The target is the ketoreductase (KR) domain of highly reducing polyketide synthase 2 from Gibberella zeae.

Target sequence: STYLVAGGSGGLGRAIIRWMADSGAKHLIIPSRSGAISEAASQLVAELTSHGVNIVAPKCDVSVREDVAVMLEECSHTMPPIKGCINAAMVLQDAIFQSNMTFQQWDLTIRSKVDTSKNLHELLPKDLDFSILLSSLAGVVGQMASANYAGGCAYQDALAKHRRMHGQSALSLDIGWMS

Starting minibinder: GKSLDELFAEYMEAVKRGESIEEIQRRNEEFVRGLIREARRKNLTREDVDSILARLIVEYFFN

Structure prediction before any mutation:
């Protein structure tokens, strides 16, 4: 089986990829908007590849529907079917604790993350073993709760509930970080 | 008190059972506060916390 990790270049995303490989995952897709992943992610990919894990990092802006469609089509020719998805792209922990982000920056970020969730919901196979949407606890910690951020988290929660009501395996996790 | 593994499992089961949004948020808050408390007590780096969270997620869903 193949597993997709959106936001896989970030700290949590890299940790998820490492734990998945340690647990036996052999095929991983970690899309990135530029196709250039961080040095830390590149080192992890090289390490896991040397141990026989097939990791691809296609250039794909997951907030752009056509990019996702093209990526999935290309991967379908070289990889087993996708059976799991972890979306770590909605984690805004640094922005929450920095609290100096402008409203415009928040709005663009939230719109992009809502579009990502929608695209993955619509384009990935409906028979996934799991679909996990990670979000932050901005609403719990309170100070950065704009209507747009709360709307994005509510959208992900509603999407997970909709998928469960239609027999699909889906979960929305709200996580937050101190630092 | 409850371990991080127990707090995470309770949160996940509440989501799976379809408990109220208020109850799910309360259990999530308990887990996050437990994670923060553990991180402070053991002086964990951000990388350590990321690894703990990744383990909990992957063990619950992948295995």
């Amino acid at each position: 089986s193949t597993y997709l990790v959106a936001g896989g270049s970030g700290g949590l995303g890299r940790a998820i990829i490492r734990w998945m490989a340690d647990s036996g995952a052999k095929h991983l897709i970690i899309p990135s908007r530029s196709g250039a992943i961080s040095e830390a992610a590149s080192q992890l990919v090289a390490e896991l590849t040397s141990h026989g894990v097939n990791i691809v990092a296609p250039k794909c802006d997951v907030s752009v529907r056509e990019d996702v469609a093209v990526m999935l089509e290309e991967c379908s020719h070289t990889m087993p079917p996708i059976k799991g998805c972890i979306n770590a792209a909605m984690v805004l922990q640094d922005a929450i604790f920095q609290s100096n982000m402008t409203f415009q920056q928040w709005d663009l970020t939230i719109r992009s993350k809502v579009d990502t969730s929608k695209n993955l919901h619509e384009l990935l196979p409906k028979d996934l073993d799991f679909s996990i949407l990670l979000s932050s606890l901005a609403g719990v910690v309170g100070q950065m709760a704009s209507a747009n951020y709360a709307g994005g988290c509510a959208y992900q929660d509603a999407l997970a509930k909709h998928r469960r009501m239609h027999g699909q395996s889906a979960l929305s996790l709200d996580i937050g970080w101190m630092s | 008190g409850k371990s991080l593994d127990e707090l995470f499992a309770e949160y996940m089961e509440a989501v799976k059972r379809g408990e109220s949004i208020e109850e799910i948020q309360r259990r999530n808050e308990e887990f996050v506060r437990g994670l923060i408390r553990e991180a402070r007590r053991k002086n964990l780096t951000r990388e350590d916390v990321d690894s703990i969270l990744a383990r909990l997620i992957v063990e619950y869903f992948f295995n």

All structures and effects on binding described here are computed predictions, not measurements.

Problem. Binder R46, in helix 3, forms a salt bridge with target D94. Is R46K expected to raise or lower affinity?

Solution. Neither is expected, so the starting design remains the parent, the design on which changes are made. K46 hydrogen-bonds to target Q93 and rests against W177, which may compensate for the lost bridge.

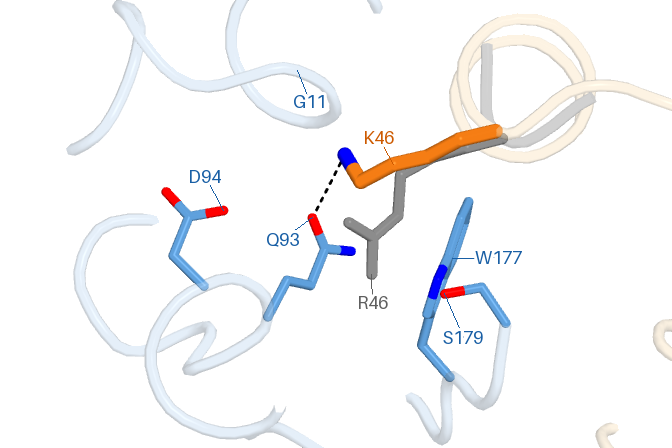
R46K, with the old side chain gray, the new one orange, and target residues including Q93, D94 and W177 blue. These views use one predicted model apiece and draw its polar contacts as dashes; only those that persist from model to model count as bonds in the text.

Problem. In binder helix 3, D50 touches target G11 and L12, R55 touches target W19, I57 target L134 and L173, and V58 target W19 and M20. Would D50W, R55M, I57M and V58Y together loosen or tighten the grip?

Solution. The predicted grip is far looser, and the parent stays. No reliable pose emerges. Larger rings may crowd this helix, but no single change can be blamed.

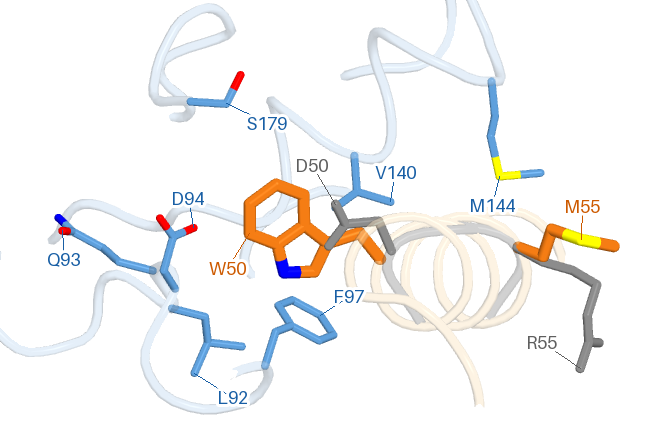
D50W and R55M, with the old binder overlaid on the new pose near target Q93, D94 and F97.

Problem. In binder helix 2, E29 has no stable contact and V32 grazes target G176, while R55 in helix 3 lies against target W19. What are E29W, V32M and R55G likely to do to binding?

Solution. They are predicted to diminish it and are dropped. M32 settles against target G176, W29 finds no lasting partner, and G55 nearly loses target W19. Glycine also tends to destabilize helices, which may contribute.

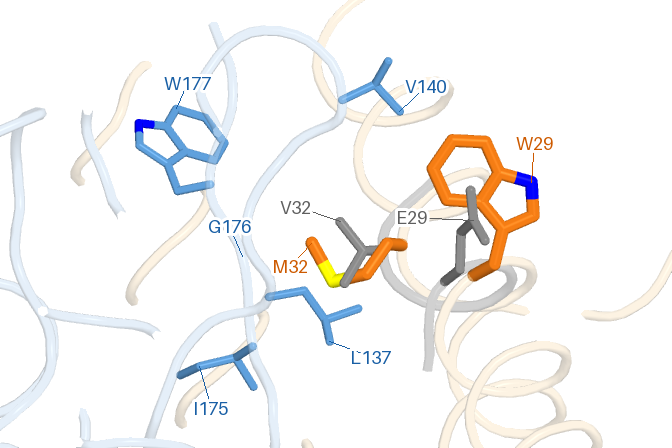
V32M and E29W near target L137, G176 and W177.

Problem. Binder R55 leans on the ring of target W19. Does R55K undermine what the parent does well?

Solution. No, it keeps pace in the prediction, though it is not adopted. K55 still meets target W19, suggesting that another long, positively charged side chain can do this job.

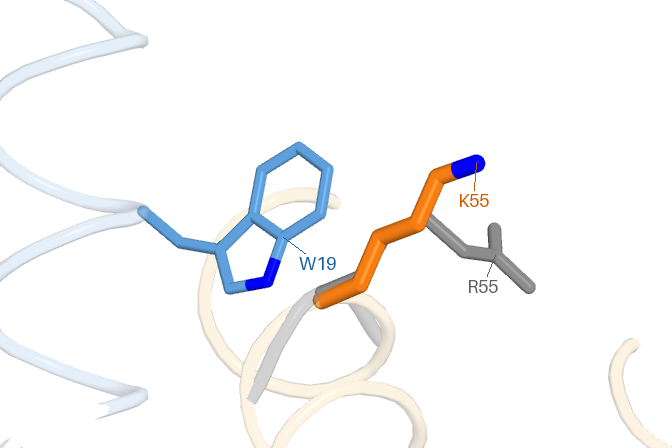
R55K beside target W19.

Problem. Binder E29 and V49 lack stable contacts, and V58 touches target W19 and M20. Do E29V, V49Y and V58L weaken or strengthen binding?

Solution. They weaken predicted binding slightly, so the parent stands. V29 reaches target L137, Y49 meets target M178 and hydrogen-bonds to the G176 backbone, and L58 touches target I16, W19 and I86. Losses elsewhere, including the bond from binder Y11 to the target D174 backbone, may outweigh these gains.

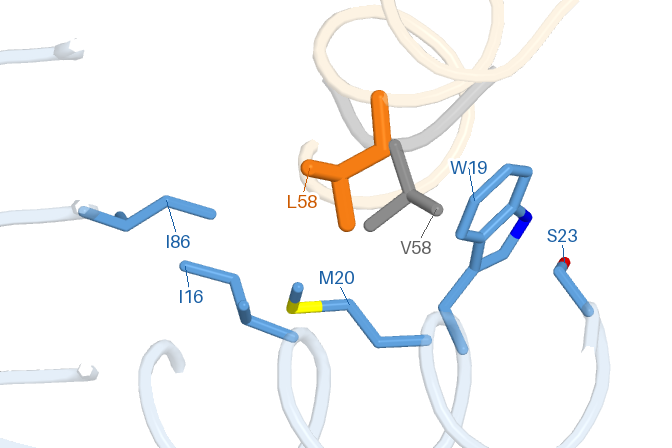
V58L among target I16, W19, M20 and I86.

Problem. R55L puts a branched hydrocarbon where the binder's arginine meets target W19. Is it expected to enhance or reduce affinity?

Solution. A large reduction is expected, and the change is discarded. The binder has no dependable pose. Since lysine is tolerated, length or charge seems to matter more here than hydrophobicity.

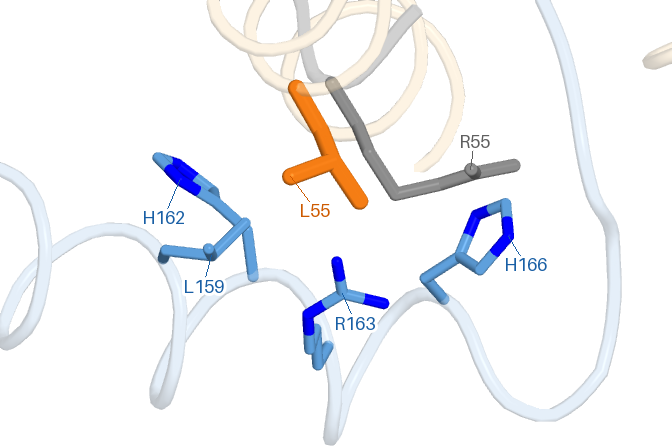
R55L, with the old binder overlaid on the new pose near target L159, H162, R163 and H166.

Problem. R55F replaces the same binder arginine, beside target W19, with an aromatic ring. Would it weaken or strengthen the grip?

Solution. It weakens the modelled grip, and arginine stays. The pose is uncertain, so there is no evidence of useful ring stacking. Phenylalanine, like leucine, may suffer from lacking a flexible, charged end.

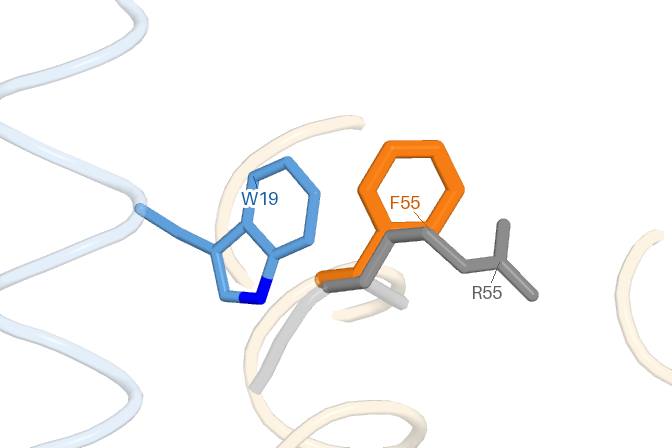
R55F with target W19.

Problem. Binder Y11, in helix 1, touches target L173 and hydrogen-bonds to the D174 backbone. Binder L53 meets target I175, R55 target W19, and V58 target W19 and M20. What are Y11F, L53Q, R55V and V58F likely to do?

Solution. Predicted binding falls sharply, and none is kept. With no trustworthy pose, the causes are conjecture: the candidate loses a hydroxyl and a charge, makes a nonpolar contact polar, and adds bulk.

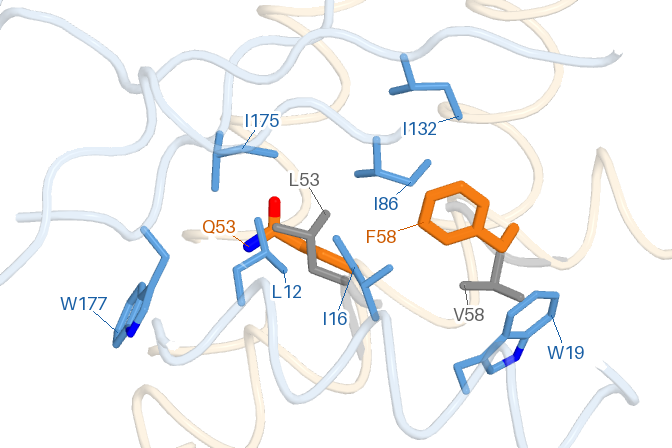
V58F and L53Q near target L12, I16, W19 and I175.

Problem. In binder helix 2, F31 has no stable contact, V32 grazes target G176, and I36 touches target M178. Do F31Y, V32K and I36Q undermine the parent's strengths?

Solution. No, they build on them with a large predicted gain, and this candidate becomes the parent. Y31 lies against target I175. K32 forms a salt bridge with target D174 and hydrogen-bonds to the G176 backbone, while Q36 only brushes target W177 and M178. Polar groups plausibly suit this stretch's acid and accessible backbone, but the credit belongs to the set.

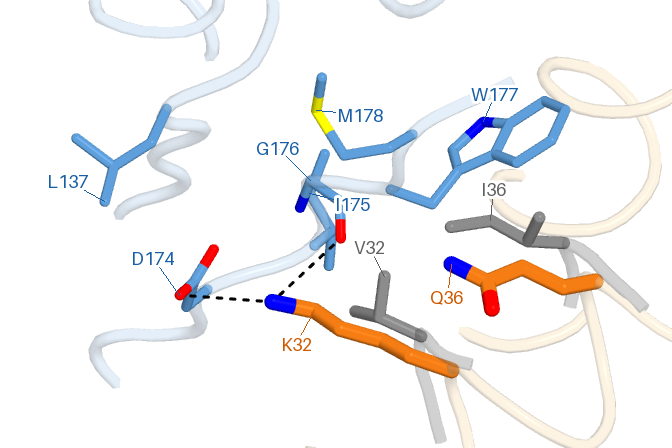
V32K and I36Q along target D174, G176, W177 and M178.

Problem. Binder K32 engages target D174 and G176, A39 touches target W177, and A54 target A15, I16 and W19. Binder F62 sits among target Y3, M20, S23, A25 and F130. Do K32V, A39V, A54G and F62L weaken or strengthen binding?

Solution. Neither: computed binding is steady, and the parent is retained. V32 loses the salt bridge, V39 and G54 make little or no contact, and L62 keeps most of its neighbors. New hydrogen bonds from binder R46 to the target backbone may compensate, so the K32 bridge appears dispensable in this combination.

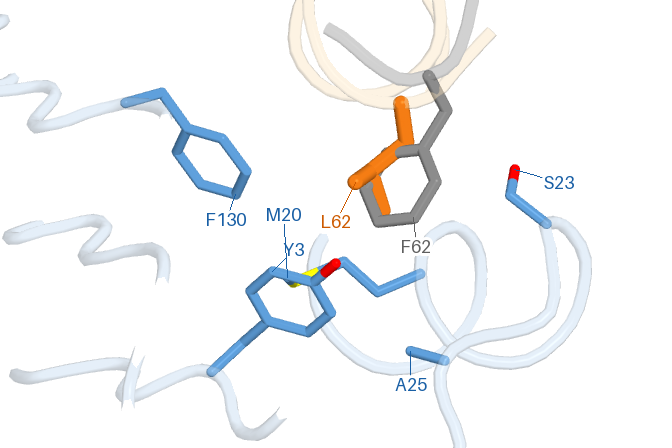
F62L among target Y3, M20, S23 and F130.

Problem. Binder Y31 rests against target I175. Is Y31H expected to raise or lower affinity?

Solution. It is expected to lower it greatly, so tyrosine stays. H31 holds no stable contact, and binder V15 and K16 lose target L171. The smaller, more polar ring probably covers the isoleucine poorly, with effects reaching helix 1.

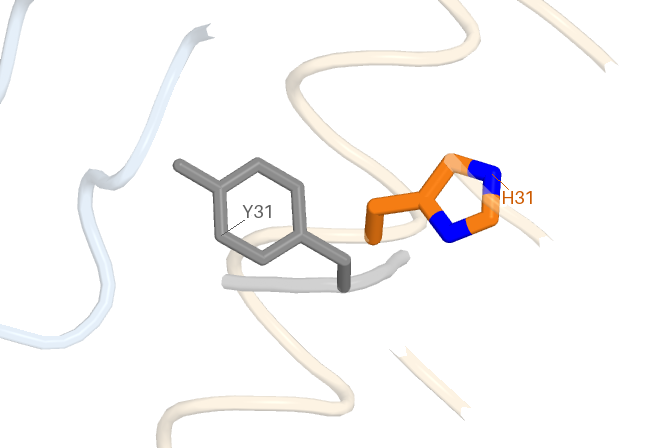
Y31H, with the old binder overlaid on the new pose and no target residue close enough to draw.

Problem. Binder Y31 touches target I175, K32 target D174 and G176, and R55 target W19. Would Y31V, K32F and R55I loosen or tighten the grip?

Solution. They greatly loosen the predicted grip and are set aside. The binder cannot be placed reliably. Positions 31 and 55 are each sensitive when changed alone, so either could contribute.

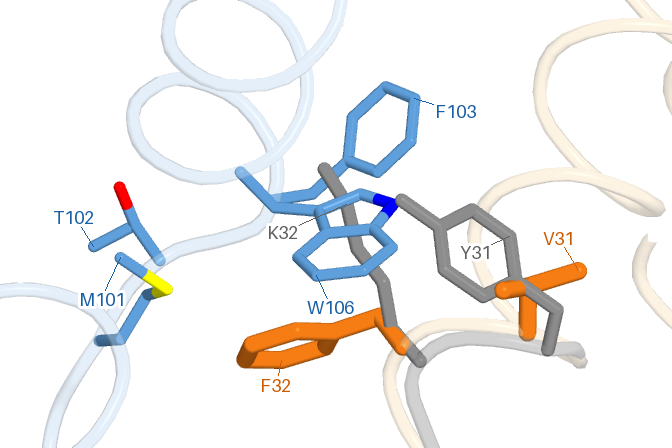
K32F and Y31V, with the old binder overlaid on the new pose near target M101, F103 and W106.

Problem. Binder K16, in helix 1, lies against target L171. What is K16A likely to do to binding?

Solution. It is predicted to enhance it slightly, giving a new parent. A16 only skims target R164 and L171, so added contact does not explain the gain. Removing a positive charge near that arginine may help.

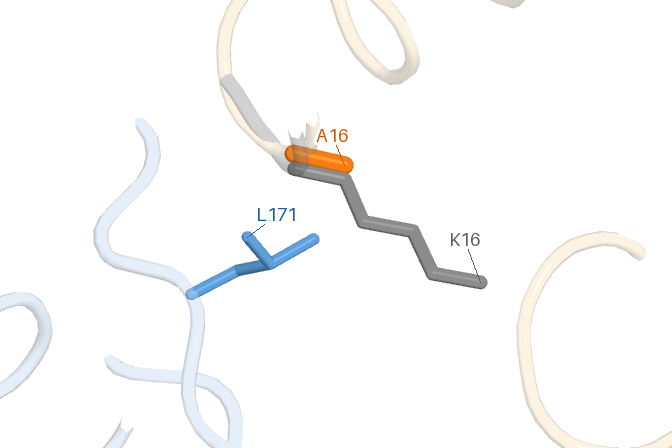
K16A beside target L171.

Problem. Binder M12 touches target L173, and V15 target L171 and L173. Binder L53 grazes target L12, and A54 meets target A15, I16 and W19. Do M12V, V15K, L53I and A54G undermine what the parent does well?

Solution. No, they improve predicted binding, and all are carried forward. K15 still touches target L171 while adding a salt bridge to target D157 and hydrogen bonds to S172. V12 keeps target L173, I53 meets target L12 and I175, and G54 makes only glancing contact. Lysine's nonpolar stem and charged tip seem suited to that mixed surface, although its effect is not isolated.

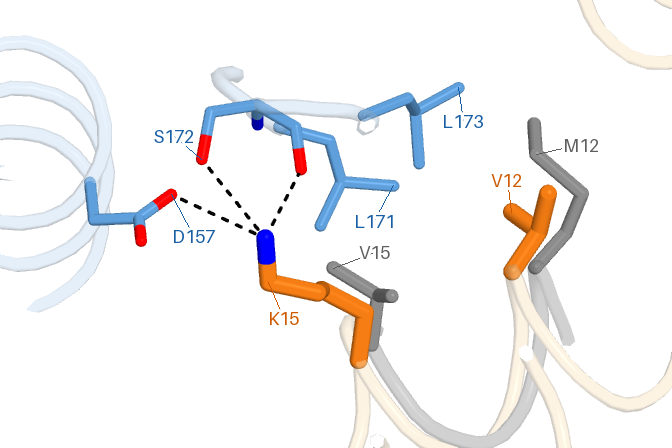
V15K and M12V against target D157, L171, S172 and L173.

Problem. Binder A16 now touches target L171, N28 hydrogen-bonds to the target D174 backbone, and R46 pairs with target D94. Do A16R, N28Q and R46Q weaken or strengthen binding?

Solution. Modelled binding holds level, and the parent is unchanged. R16 only brushes target L171, Q28 adds a hydrogen bond to the target D174 side chain, and Q46 bonds to target Q93 and W177. These bonds may offset the salt bridges lost at binder positions 32 and 46.

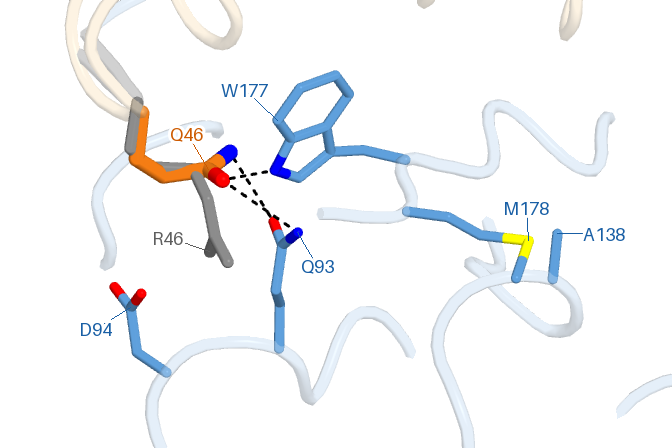
R46Q near target Q93, D94 and W177.

Problem. Along binder helix 3, I53 touches target L12 and I175, R55 target W19, I57 target L134, and F61 target F130, I132, L171 and L173. Are I53V, R55Y, I57W and F61W expected to enhance or reduce affinity?

Solution. They are expected to reduce it severely and are rejected. No pose is dependable. The tryptophans may be too large to fit against the target's strands, and losing the charge at binder position 55 is also suspect.

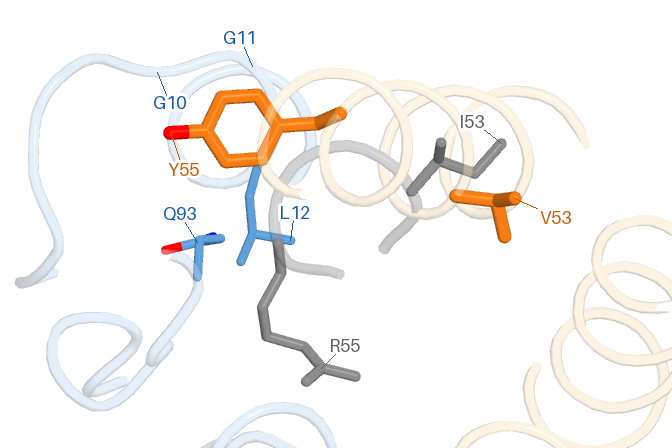
R55Y and I53V, with the old binder overlaid on the new pose near target G11, L12 and Q93.

Problem. Binder A16 sits against target L171. Would A16R alone weaken or strengthen the grip?

Solution. The computed grip is far weaker, so alanine stays. R16 finds no stable partner, binder Y11 and V12 lose target L173, and binder E29 approaches the like-charged target D174. Repulsion from target R164 is possible, but lysine here costs little and arginine is tolerated alongside N28Q and R46Q. The effect seems to depend on context, and the contacts do not explain why.

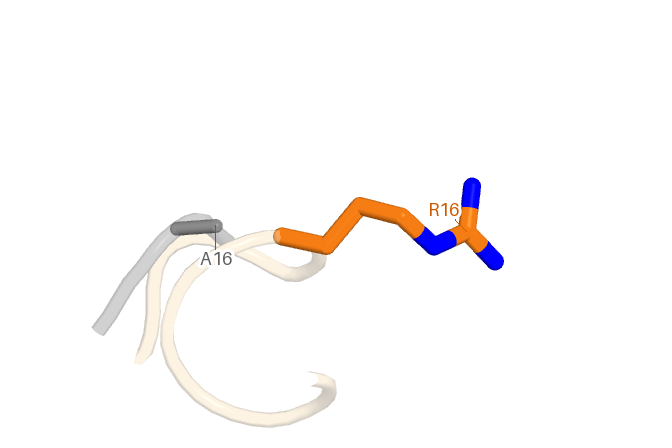
A16R, with the old binder overlaid on the new pose and no target residue near enough to show.

Problem. Binder A16 touches target L171, and I53 target L12 and I175. Binder Q36 and D50 touch target W177 and L12, respectively, and hydrogen-bond to their backbones. What are A16W, Q36W, D50I and I53L likely to do to binding?

Solution. They are predicted to diminish it, and the parent stays. W16 spreads over target R164, A170 and L171, while W36, I50 and L53 all gather at target W177. This nonpolar contact apparently fails to repay the lost hydrogen bonds and the packing lost by binder K32 and L35.

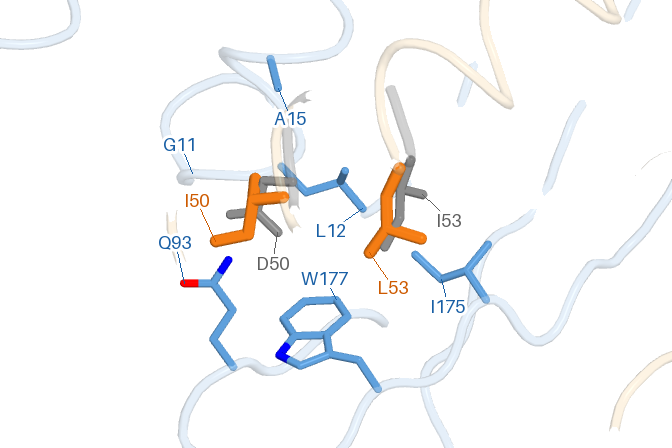
D50I and I53L near target L12, I175 and W177.

The best design overall carries M12V, V15K, K16A, F31Y, V32K, I36Q, L53I and A54G. It is predicted to bind far better than the start, with a confidently modelled interface.

Final sequence: GKSLDELFAEYVEAKARGESIEEIQRRNEEYKRGLQREARRKNLTREDVDSIIGRLIVEYFFN

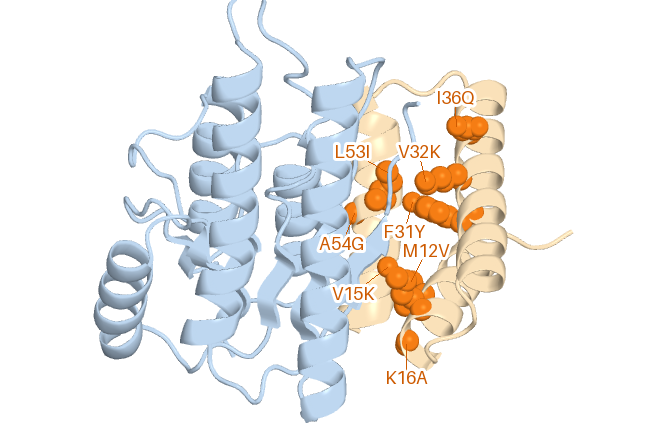
The final complex, with the target pale blue, the binder pale orange, and side chains that differ from the start as orange spheres.

The predictions favor a binder whose helix 3 lays nonpolar side chains across the target: I53 on target L12 and I175, I57 on target L134, V58 on target I16, W19 and M20, and F61 and F62 around target F130. Polar groups border this patch, with binder D50 bonding to the target L12 backbone and binder S51 to target W19. Binder position 55 does best with arginine or lysine, whereas position 46 accepts several long polar residues.

On the other helices, the predictions favor mixing packing with polar bonds. Binder Y31 on target I175 has the clearest support, since histidine alone costs so much. Binder K15 near target D157, K32 near target D174 and Q36 at target W177 arrive in improving groups, so their individual worth is less certain. Binder Y11 and N28 hold the target D174 backbone, and alanine is the safest choice tried at binder position 16.

The predictions disfavor uncharged replacements at binder position 55, smaller residues at 31 and arginine introduced alone at 16. More tentatively, they disfavor adding large rings to helix 3 or trading hydrogen bonds to the target backbone for nonpolar bulk.